The target, RNA polymerase subunit sigma, or possibly one domain of it: MLNKIRKQKIGDKEYSFKMTNRTIRKIDEKYGNYGSVIYGLMEGQQFYTNALRLVSMCCVDKEKVLINKEENTYEEKIKEWDIEELENVITGQQYQEITNLAVELYIDYMGLNKNNEEETKNKEAKKEKN

The starting antibody Fv: VH: QVQLQESGPGLVKPSETLSLTCTVSGFSLANYAVHWVRQAPGKGLEWLGVITANGRTIYNTPFTSRLTISVDTSKNQFSLKLSSVTAADTAVYYCARIEDMAFAHWGQGTLVTVSS VL: EIVLTQSPDFQSVTPKEKVTITCRASQSIGSYLHWYQQKPDQSPKLLIKHASTLHSGIPSRFSGSGSGTDFTLTINSLEAEDAATYYCQQSLIFTLTFGQGTKLEIK

Folding the sequences together gives this model.
Amino acid sequence: MLNKIRKQKIGDKEYSFKMTNRTIRKIDEKYGNYGSVIYGLMEGQQFYTNALRLVSMCCVDKEKVLINKEENTYEEKIKEWDIEELENVITGQQYQEITNLAVELYIDYMGLNKNNEEETKNKEAKKEKN
Amino acid sequence: QVQLQESGPGLVKPSETLSLTCTVSGFSLANYAVHWVRQAPGKGLEWLGVITANGRTIYNTPFTSRLTISVDTSKNQFSLKLSSVTAADTAVYYCARIEDMAFAHWGQGTLVTVSS
Amino acid sequence: EIVLTQSPDFQSVTPKEKVTITCRASQSIGSYLHWYQQKPDQSPKLLIKHASTLHSGIPSRFSGSGSGTDFTLTINSLEAEDAATYYCQQSLIFTLTFGQGTKLEIK
Repeated sequence: MLNKIRKQKIGDKEYSFKMTNRTIRKIDEKYGNYGSVIYGLMEGQQFYTNALRLVSMCCVDKEKVLINKEENTYEEKIKEWDIEELENVITGQQYQEITNLAVELYIDYMGLNKNNEEETKNKEAKKEKN
Repeated sequence: QVQLQESGPGLVKPSETLSLTCTVSGFSLANYAVHWVRQAPGKGLEWLGVITANGRTIYNTPFTSRLTISVDTSKNQFSLKLSSVTAADTAVYYCARIEDMAFAHWGQGTLVTVSS
Repeated sequence: EIVLTQSPDFQSVTPKEKVTITCRASQSIGSYLHWYQQKPDQSPKLLIKHASTLHSGIPSRFSGSGSGTDFTLTINSLEAEDAATYYCQQSLIFTLTFGQGTKLEIK
């Protein structure tokens, strides 16, 4: 099943995100343990940090990166962030949005709760309590 | 120390909704996940679902249409509701917390019997 | 879904003997495999995490090994208090799953 592409504004620019098998490899390479990042996110251990770690490796947009200044030569690379870079450009509101995005990217990638998402929306729409 | 305690009625009628509460206490009480696991008499352990630290729920596939897990952070309470119960839902119900990717903390469990 | 199959389902054992219990996963789960002990009318108790790491407070006669699809729990010198049911559990993929259990009794 095709995973959703999710949009998130980072600073002043909007980017597209999808967790993929590449995300797993990038997290293992950079942070040493994919399992620690996912369980930290899901269980609330270093929750904000692990949300940034996951999202930083889930962008699907490409950007041109200068590789030879004298030749004015560029290479297209998938956008990634260092955590400090993200921290410096996101607002407090964007940080909260990223924590939710991180969880949804994982749920989408794993194909979890497909029927439950529709049922949760239906239950919320039917509830009279306010 | 982390402590978990299940509570709720021990008897539920068929077709009704089973409703349980897990009360949690410990050093880091804010924003952590709670899992629900059950065990039918004489049977093995069955993972039901989790409410994650940010409030998102994940349910085991057979339960996606009947199970609701929720949290009231002001009371440090997690709730499980299982609708349309049958005798097959008779079990001891546990709430549990993961540390270091494993279930390090379990409640004492509460038996729920589904009977007329 | 990842299915965990334990062997044996039941074993009657003599104190001080070495006991091995196996757990086979339906697909590779790396080292994301944990072992629990459950005595009658008690909650499960974590023994081994990450296939081989002994949980705090667990006696050293317990050990775990394996990775990928084949895992083993070993009790090097069985004691009478080790009579219980043992479960493996995988944590790689939600939904989380347990093995069917292995019951140990003392002869």

The site was mostly helical. One stretch of the target presented Gly35, Tyr39, Met42 and Glu43, and another ran from Asn100 through Tyr106 and Ile107 into a loop bearing Leu112 and Asn113. CDR-H2 bridged these stretches, CDR-H3 and CDR-L3 converged on Tyr39, and CDR-H1 faced Glu43.

All structures and effects on binding came from computational prediction, and none was measured. Antibody residues carry a VH or VL prefix and are numbered sequentially along each chain, while unprefixed three-letter names belong to the target.

## Round 1: VH I58L and VL Y32F

The VH I58L, VL Y32F variant showed poorer predicted binding than the starting design, which remained the baseline. VH Ile58 had rested against Met42, Ile107 and Leu112. Leucine, branching further from the backbone, kept only Ile107, and the neighbouring backbone hydrogen bonds to Asn113 disappeared. VL Phe32 still lay against Gly35 but, lacking a hydroxyl, lost the hydrogen bonds to Asn33 and the Gly35 backbone. Either mutation could have been responsible.

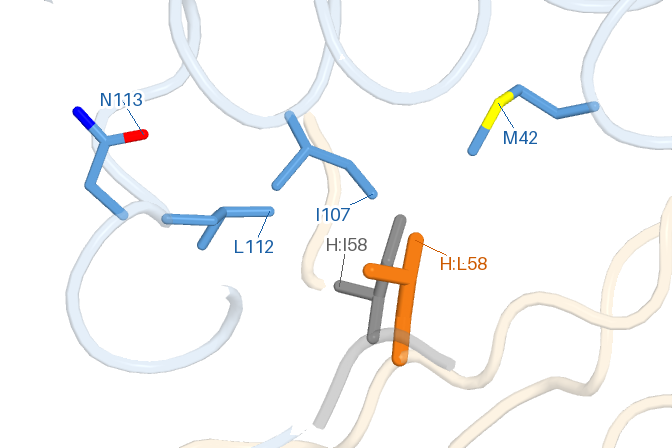
VH I58L is shown with the old side chain in gray, the new one in orange, and target Met42, Ile107, Leu112 and Asn113 in blue. In every panel, a dashed line is a polar contact in that particular model; the discussion ignores those that don't recur across predictions.

## Round 2: VH H35K and VL Y32H

With VH H35K and VL Y32H, predicted engagement with the target faded. VH Lys35 turned the hydrogen bond to Glu43 into a salt bridge, but the shorter VL His32 only grazed Asn33 and Gly35. The antibody shifted, bringing VL Thr95 against Leu112 and VL Leu96 against Tyr39, while VH Ile58 left Met42 and VH Tyr59 lost its bond to Asn113. The new charge pair apparently did not compensate.

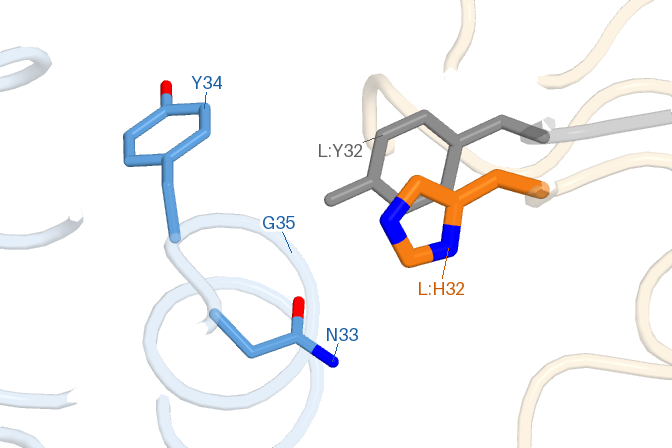
VL Y32H is shown beside target Asn33, Tyr34 and Gly35.

## Round 3: VH A33H and H35K

Basically, VH A33H with H35K pushed predicted binding downward. VH Ala33 and VH His35 had both met Glu43. The variant could not be placed reliably on the target, so crowding around that glutamate is only a guess.

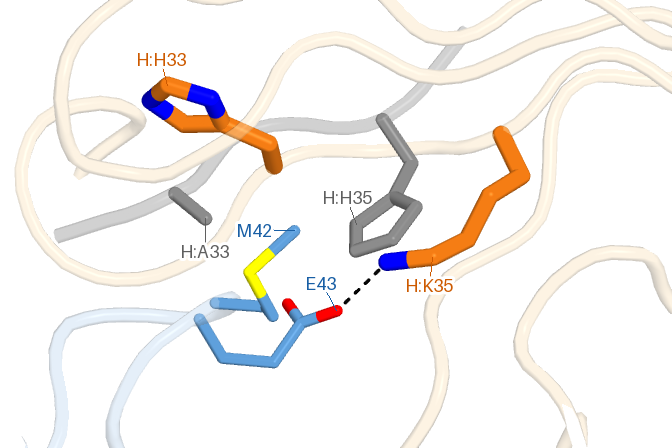
VH A33H and H35K are shown with target Met42 and Glu43.

## Round 4: VH A53V and I58L

The VH A53V, I58L variant showed far poorer predicted binding. VH Ala53 had touched Phe47 and shared a main-chain hydrogen bond with Met42, a residue VH Ile58 also contacted. No trustworthy arrangement of the complex emerged. Altering both sites may have unsettled CDR-H2, but their effects could not be separated.

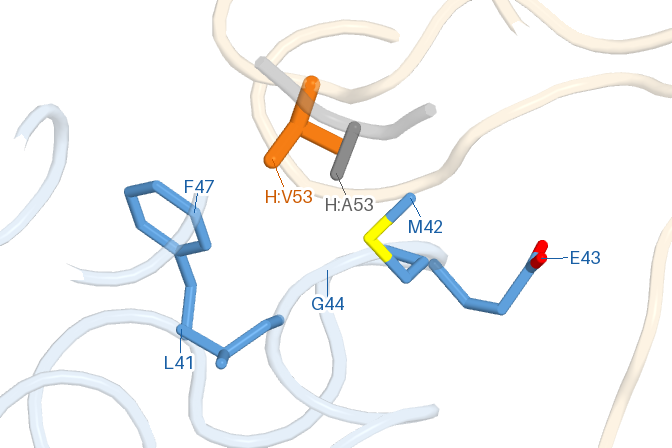
VH A53V is shown near target Leu41 through Gly44 and Phe47.

## Round 5: VH A33N and I98S

With VH A33N and I98S, modelled engagement faded sharply. VH Ile98 had supplied a nonpolar surface against Tyr39 and Glu43, with VH Ala33 also touching the glutamate. Serine would remove much of that surface and asparagine would add polar bulk, although the variant's placement was too uncertain to confirm either explanation.

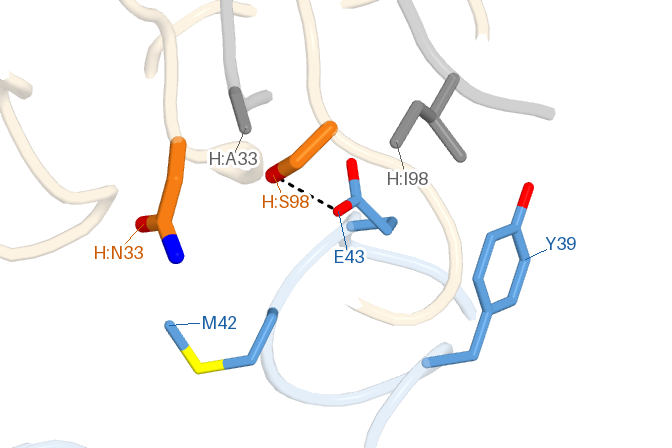
VH A33N and I98S are shown with target Tyr39, Met42 and Glu43.

## Round 6: VH A53Y and Y59N

VH A53Y with Y59N moved predicted binding essentially nowhere, and the baseline stood. VH Tyr53 kept the main-chain bond to Met42 and the Phe47 contact while also reaching Glu43 and Gly44. Elsewhere, packing was lost between VH Ile98 and Glu43 and between VL Tyr32 and Gly35. VH Asn59 still bonded to Asn113, as one might expect of a backbone interaction. Since tyrosine fitted at VH position 53, size alone probably did not explain the earlier valine result.

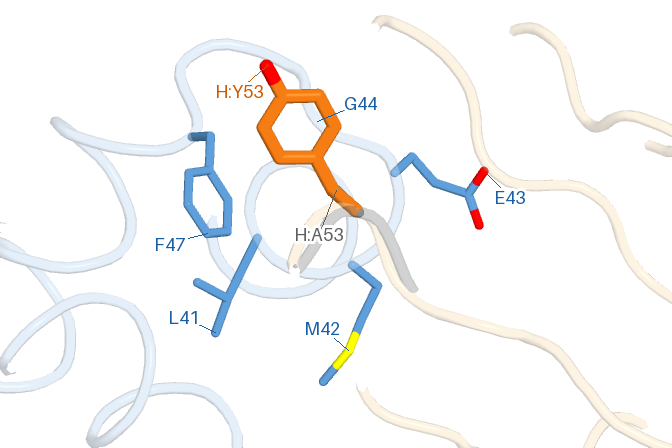
VH A53Y is shown near target Leu41 through Gly44 and Phe47.

## Round 7: VL S91A and F94Y

The VL S91A, F94Y variant showed far better predicted binding and became the baseline. VL Ala91 preserved the backbone hydrogen bond to Tyr39. VL Phe94 had lain against Tyr39 and Tyr106. Tyrosine kept those contacts, extended to Ile38 and Met42, and added a hydrogen bond to Glu43 and a backbone bond to Tyr106. A ring tipped with a hydroxyl seems well suited to a hydrophobic patch bordered by a carboxylate. The contacts pointed to the tyrosine, though neither mutation was tried alone.

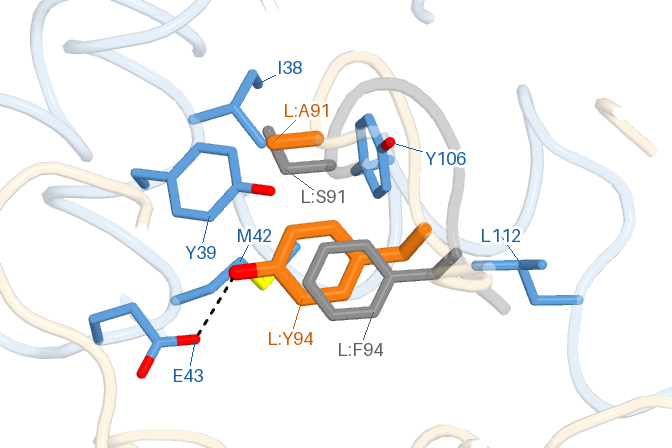
VL F94Y and S91A are shown among target Ile38, Tyr39, Met42, Glu43, Tyr106 and Leu112.

## Round 8: VH A33R and I98T

With VH A33R and I98T, predicted engagement fell far below the new baseline. Both original residues had simply leaned against Glu43. Now VH Arg33 hydrogen-bonded to its backbone, and VH Thr98 bonded to it too but gave up Tyr39. VH His35 lost its packing against Glu43, and both VH Met101 and VL Tyr32 lost interactions with Gly35. The added polar bonds were apparently a poor exchange for the original fit.

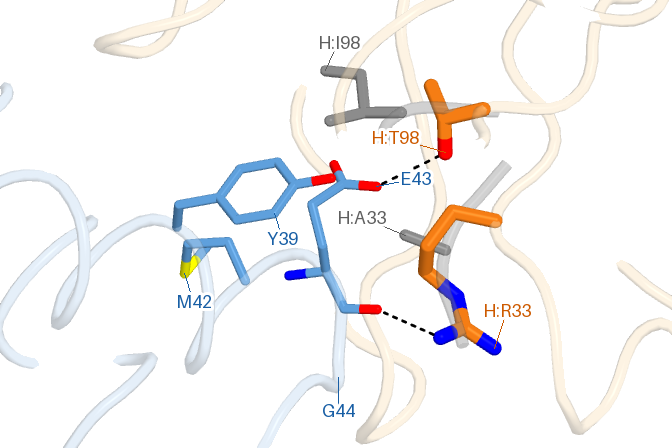
VH A33R and I98T are shown with target Tyr39, Met42, Glu43 and Gly44.

## Round 9: VH L29A and M101Q

VH L29A with M101Q pushed predicted binding upward, and both were carried forward. VH Gln101 kept methionine's contacts with Gly35 and Tyr39 but dropped Ser36. VH position 29 had no persistent target contact before or after, yet nearby VH Ala33 gained a main-chain hydrogen bond with Glu43. The smaller residue may have let CDR-H1 settle differently, but the contacts did not establish which mutation helped.

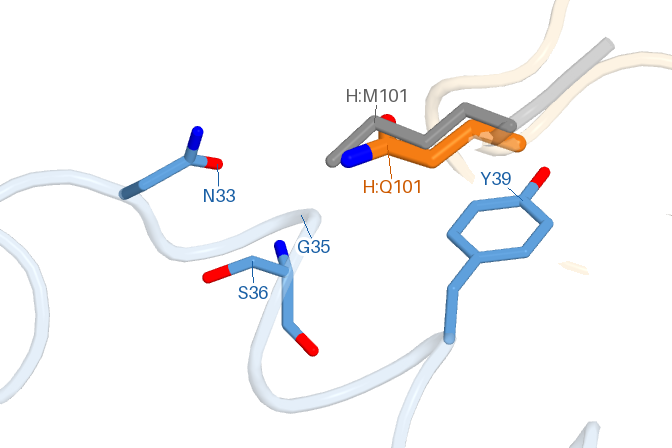
VH M101Q is shown beside target Asn33, Gly35, Ser36 and Tyr39.

## Round 10: VL Y32M and Y94M

The VL Y32M, Y94M variant showed poorer computed binding. VL Met32 lost the hydrogen bonds to Asn33 and Gly35, and VL Met94 retained only Tyr39 from the tyrosine's broad network. The antibody also moved, and CDR-H2 lost its bonds to Asn100 and Asn113. Methionine offers neither a flat ring nor a hydroxyl, which suggests that hydrophobicity alone was insufficient at one or both sites.

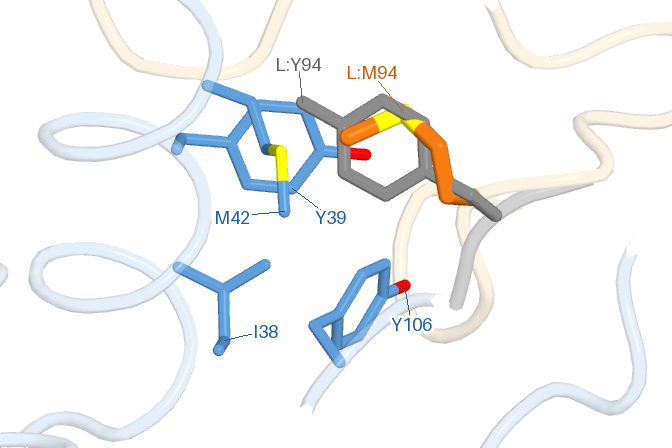
VL Y94M is shown with target Ile38, Tyr39, Met42 and Tyr106, with the previous antibody superimposed on the new pose.

## Round 11: VH E99S and Q101V

With VH E99S and Q101V, expected engagement weakened. VH position 99 only brushed Gln45 in either form, while VH Val101 held Tyr39 but no longer reached Gly35. VH Ile98 gained a backbone bond to Gln45, and the framework residue VH Thr64 lost contact with Asn113. Valine may have been too short, although removing the glutamate's charge could also have mattered.

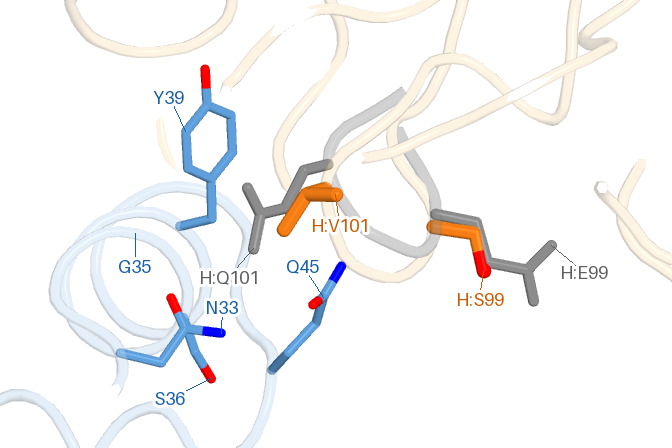
VH Q101V and E99S are shown with target Asn33, Gly35, Ser36, Tyr39 and Gln45.

## Round 12: VH T52L and Q101I

VH T52L with Q101I drove predicted binding steeply downward. Like valine, VH Ile101 kept Tyr39 and lost Gly35, hinting that branching near the backbone was unhelpful here. VH Leu52 still touched Met42, but its extra bulk may have disturbed the surroundings, since VL Tyr94 lost Ile38. VH Thr64 again parted from Asn113.

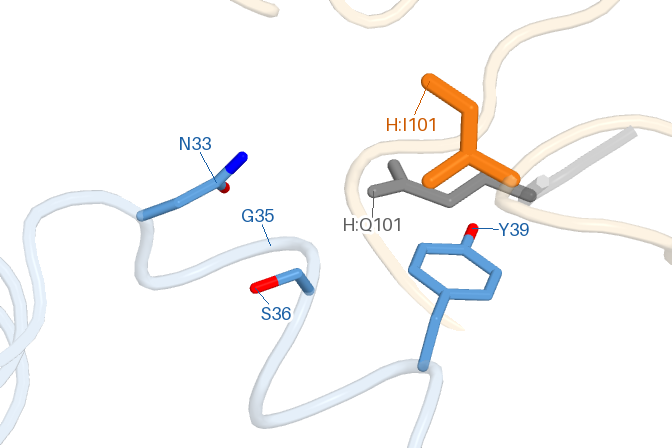
VH Q101I is shown beside target Asn33, Gly35, Ser36 and Tyr39.

## Round 13: VH I58L and VL L92R

The VH I58L, VL L92R variant showed poorer predicted binding. This time VH Leu58 kept the baseline's contacts with Ile107 and Leu112. VL Leu92 had only skimmed Tyr34 and Tyr106, and arginine skimmed Tyr34 alone. The clearer losses were indirect: VL Tyr94 lost Ile38 and its backbone bond to Tyr106, and VH Thr64 lost Asn113. Either mutation might have displaced these neighbours.

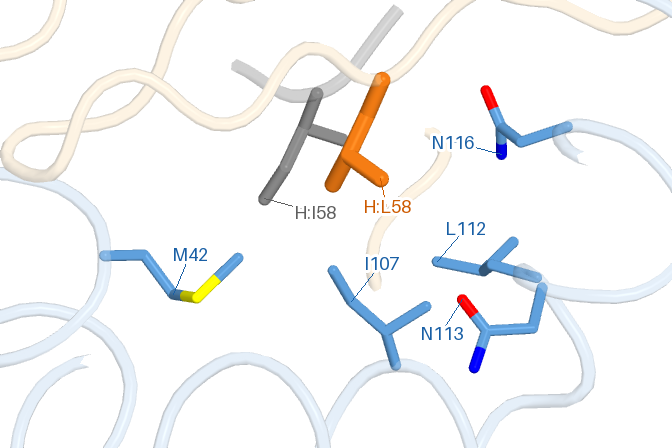
VH I58L is shown with target Met42, Ile107, Leu112, Asn113 and Asn116.

## Round 14: VH R97Q and VL I93Q

With VH R97Q and VL I93Q, predicted engagement intensified, giving a new baseline. VL Gln93 lay against Met110 as isoleucine had, and VH position 97 had no lasting target contact in either form. Elsewhere, VH Tyr32 gained contact with Gly44, and VH Thr64 exchanged its Asn113 contact for a hydrogen bond to Asn115. A small readjustment of the loops is plausible, but the mutated residues' own contacts did not explain the gain.

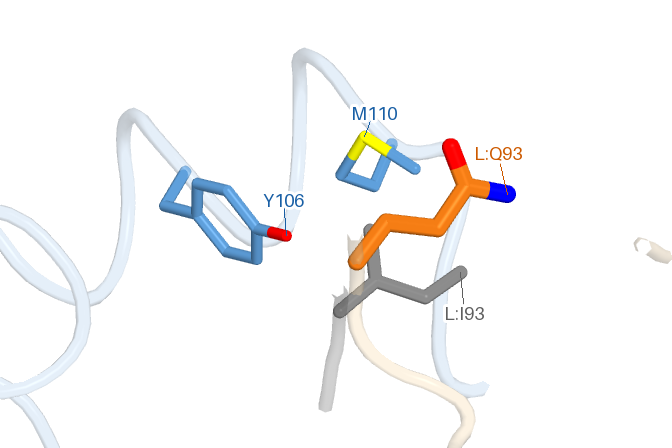
VL I93Q is shown next to target Tyr106 and Met110.

## Round 15: VH T52V and Q101M

Basically, VH T52V with Q101M left predicted binding where it was, and neither was kept. VH Val52, close to threonine in shape, maintained the Met42 contact, and VH Met101 touched Gly35 and Tyr39 as glutamine had. Unless opposing effects cancelled, shape seemed to matter more than polarity at these positions.

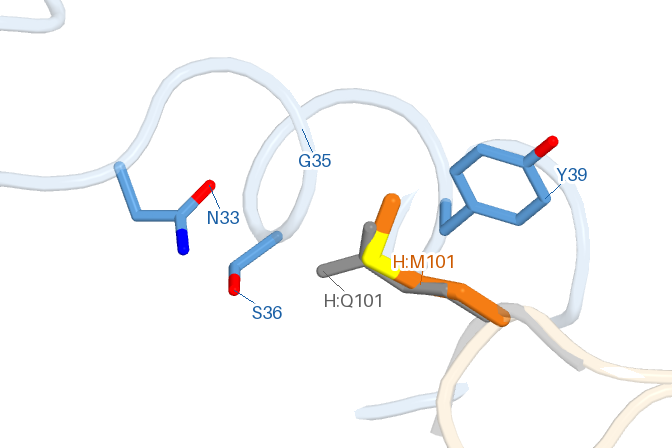
VH Q101M is shown beside target Asn33, Gly35, Ser36 and Tyr39.

## The final design and the target's preferences

The round 14 variant ranked highest, with a confidently modelled interface and far better predicted binding than the start. It carried VH L29A, R97Q and M101Q together with VL S91A, I93Q and F94Y.

Its sequence: VH: QVQLQESGPGLVKPSETLSLTCTVSGFSAANYAVHWVRQAPGKGLEWLGVITANGRTIYNTPFTSRLTISVDTSKNQFSLKLSSVTAADTAVYYCAQIEDQAFAHWGQGTLVTVSS VL: EIVLTQSPDFQSVTPKEKVTITCRASQSIGSYLHWYQQKPDQSPKLLIKHASTLHSGIPSRFSGSGSGTDFTLTINSLEAEDAATYYCQQALQYTLTFGQGTKLEIK

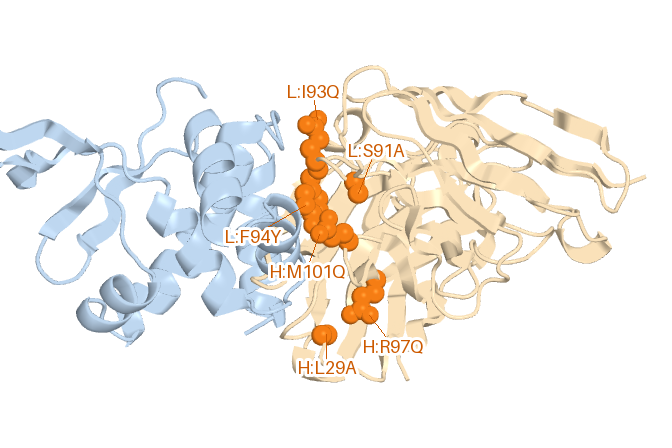
The final complex is shown with the target in pale blue, the antibody in pale orange, and side chains that differ from the start as orange spheres.

The predictions favored an interface centred on Tyr39, Met42 and Glu43. Tyrosine suited VL position 94, where it covered the hydrophobic patch and bonded to Glu43, and VL position 32, where it bonded to the Gly35 backbone. Around Glu43, the preferred set was a small VH Ala33, a hydrogen-bonding VH His35 and a nonpolar VH Ile98. VH position 101 did best with a long, flexible glutamine or methionine spanning Gly35 and Tyr39.

In CDR-H2, the predictions favored a compact threonine or valine at VH position 52 and isoleucine at VH position 58. VH Asn54 bonded to Asn100 and VH Arg56 formed a salt bridge with Glu104, though neither was varied. VH position 59 and VL position 91, which bonded through their backbones, tolerated new side chains.

Because mutations came in pairs, individual blame remains tentative. Still, the predictions argued against enlarging VH Ala33, lysine at VH position 35, leucine at VH positions 52 or 58, small polar residues at VH position 98, beta-branched residues at VH position 101, and replacing VL Tyr32 or VL Tyr94.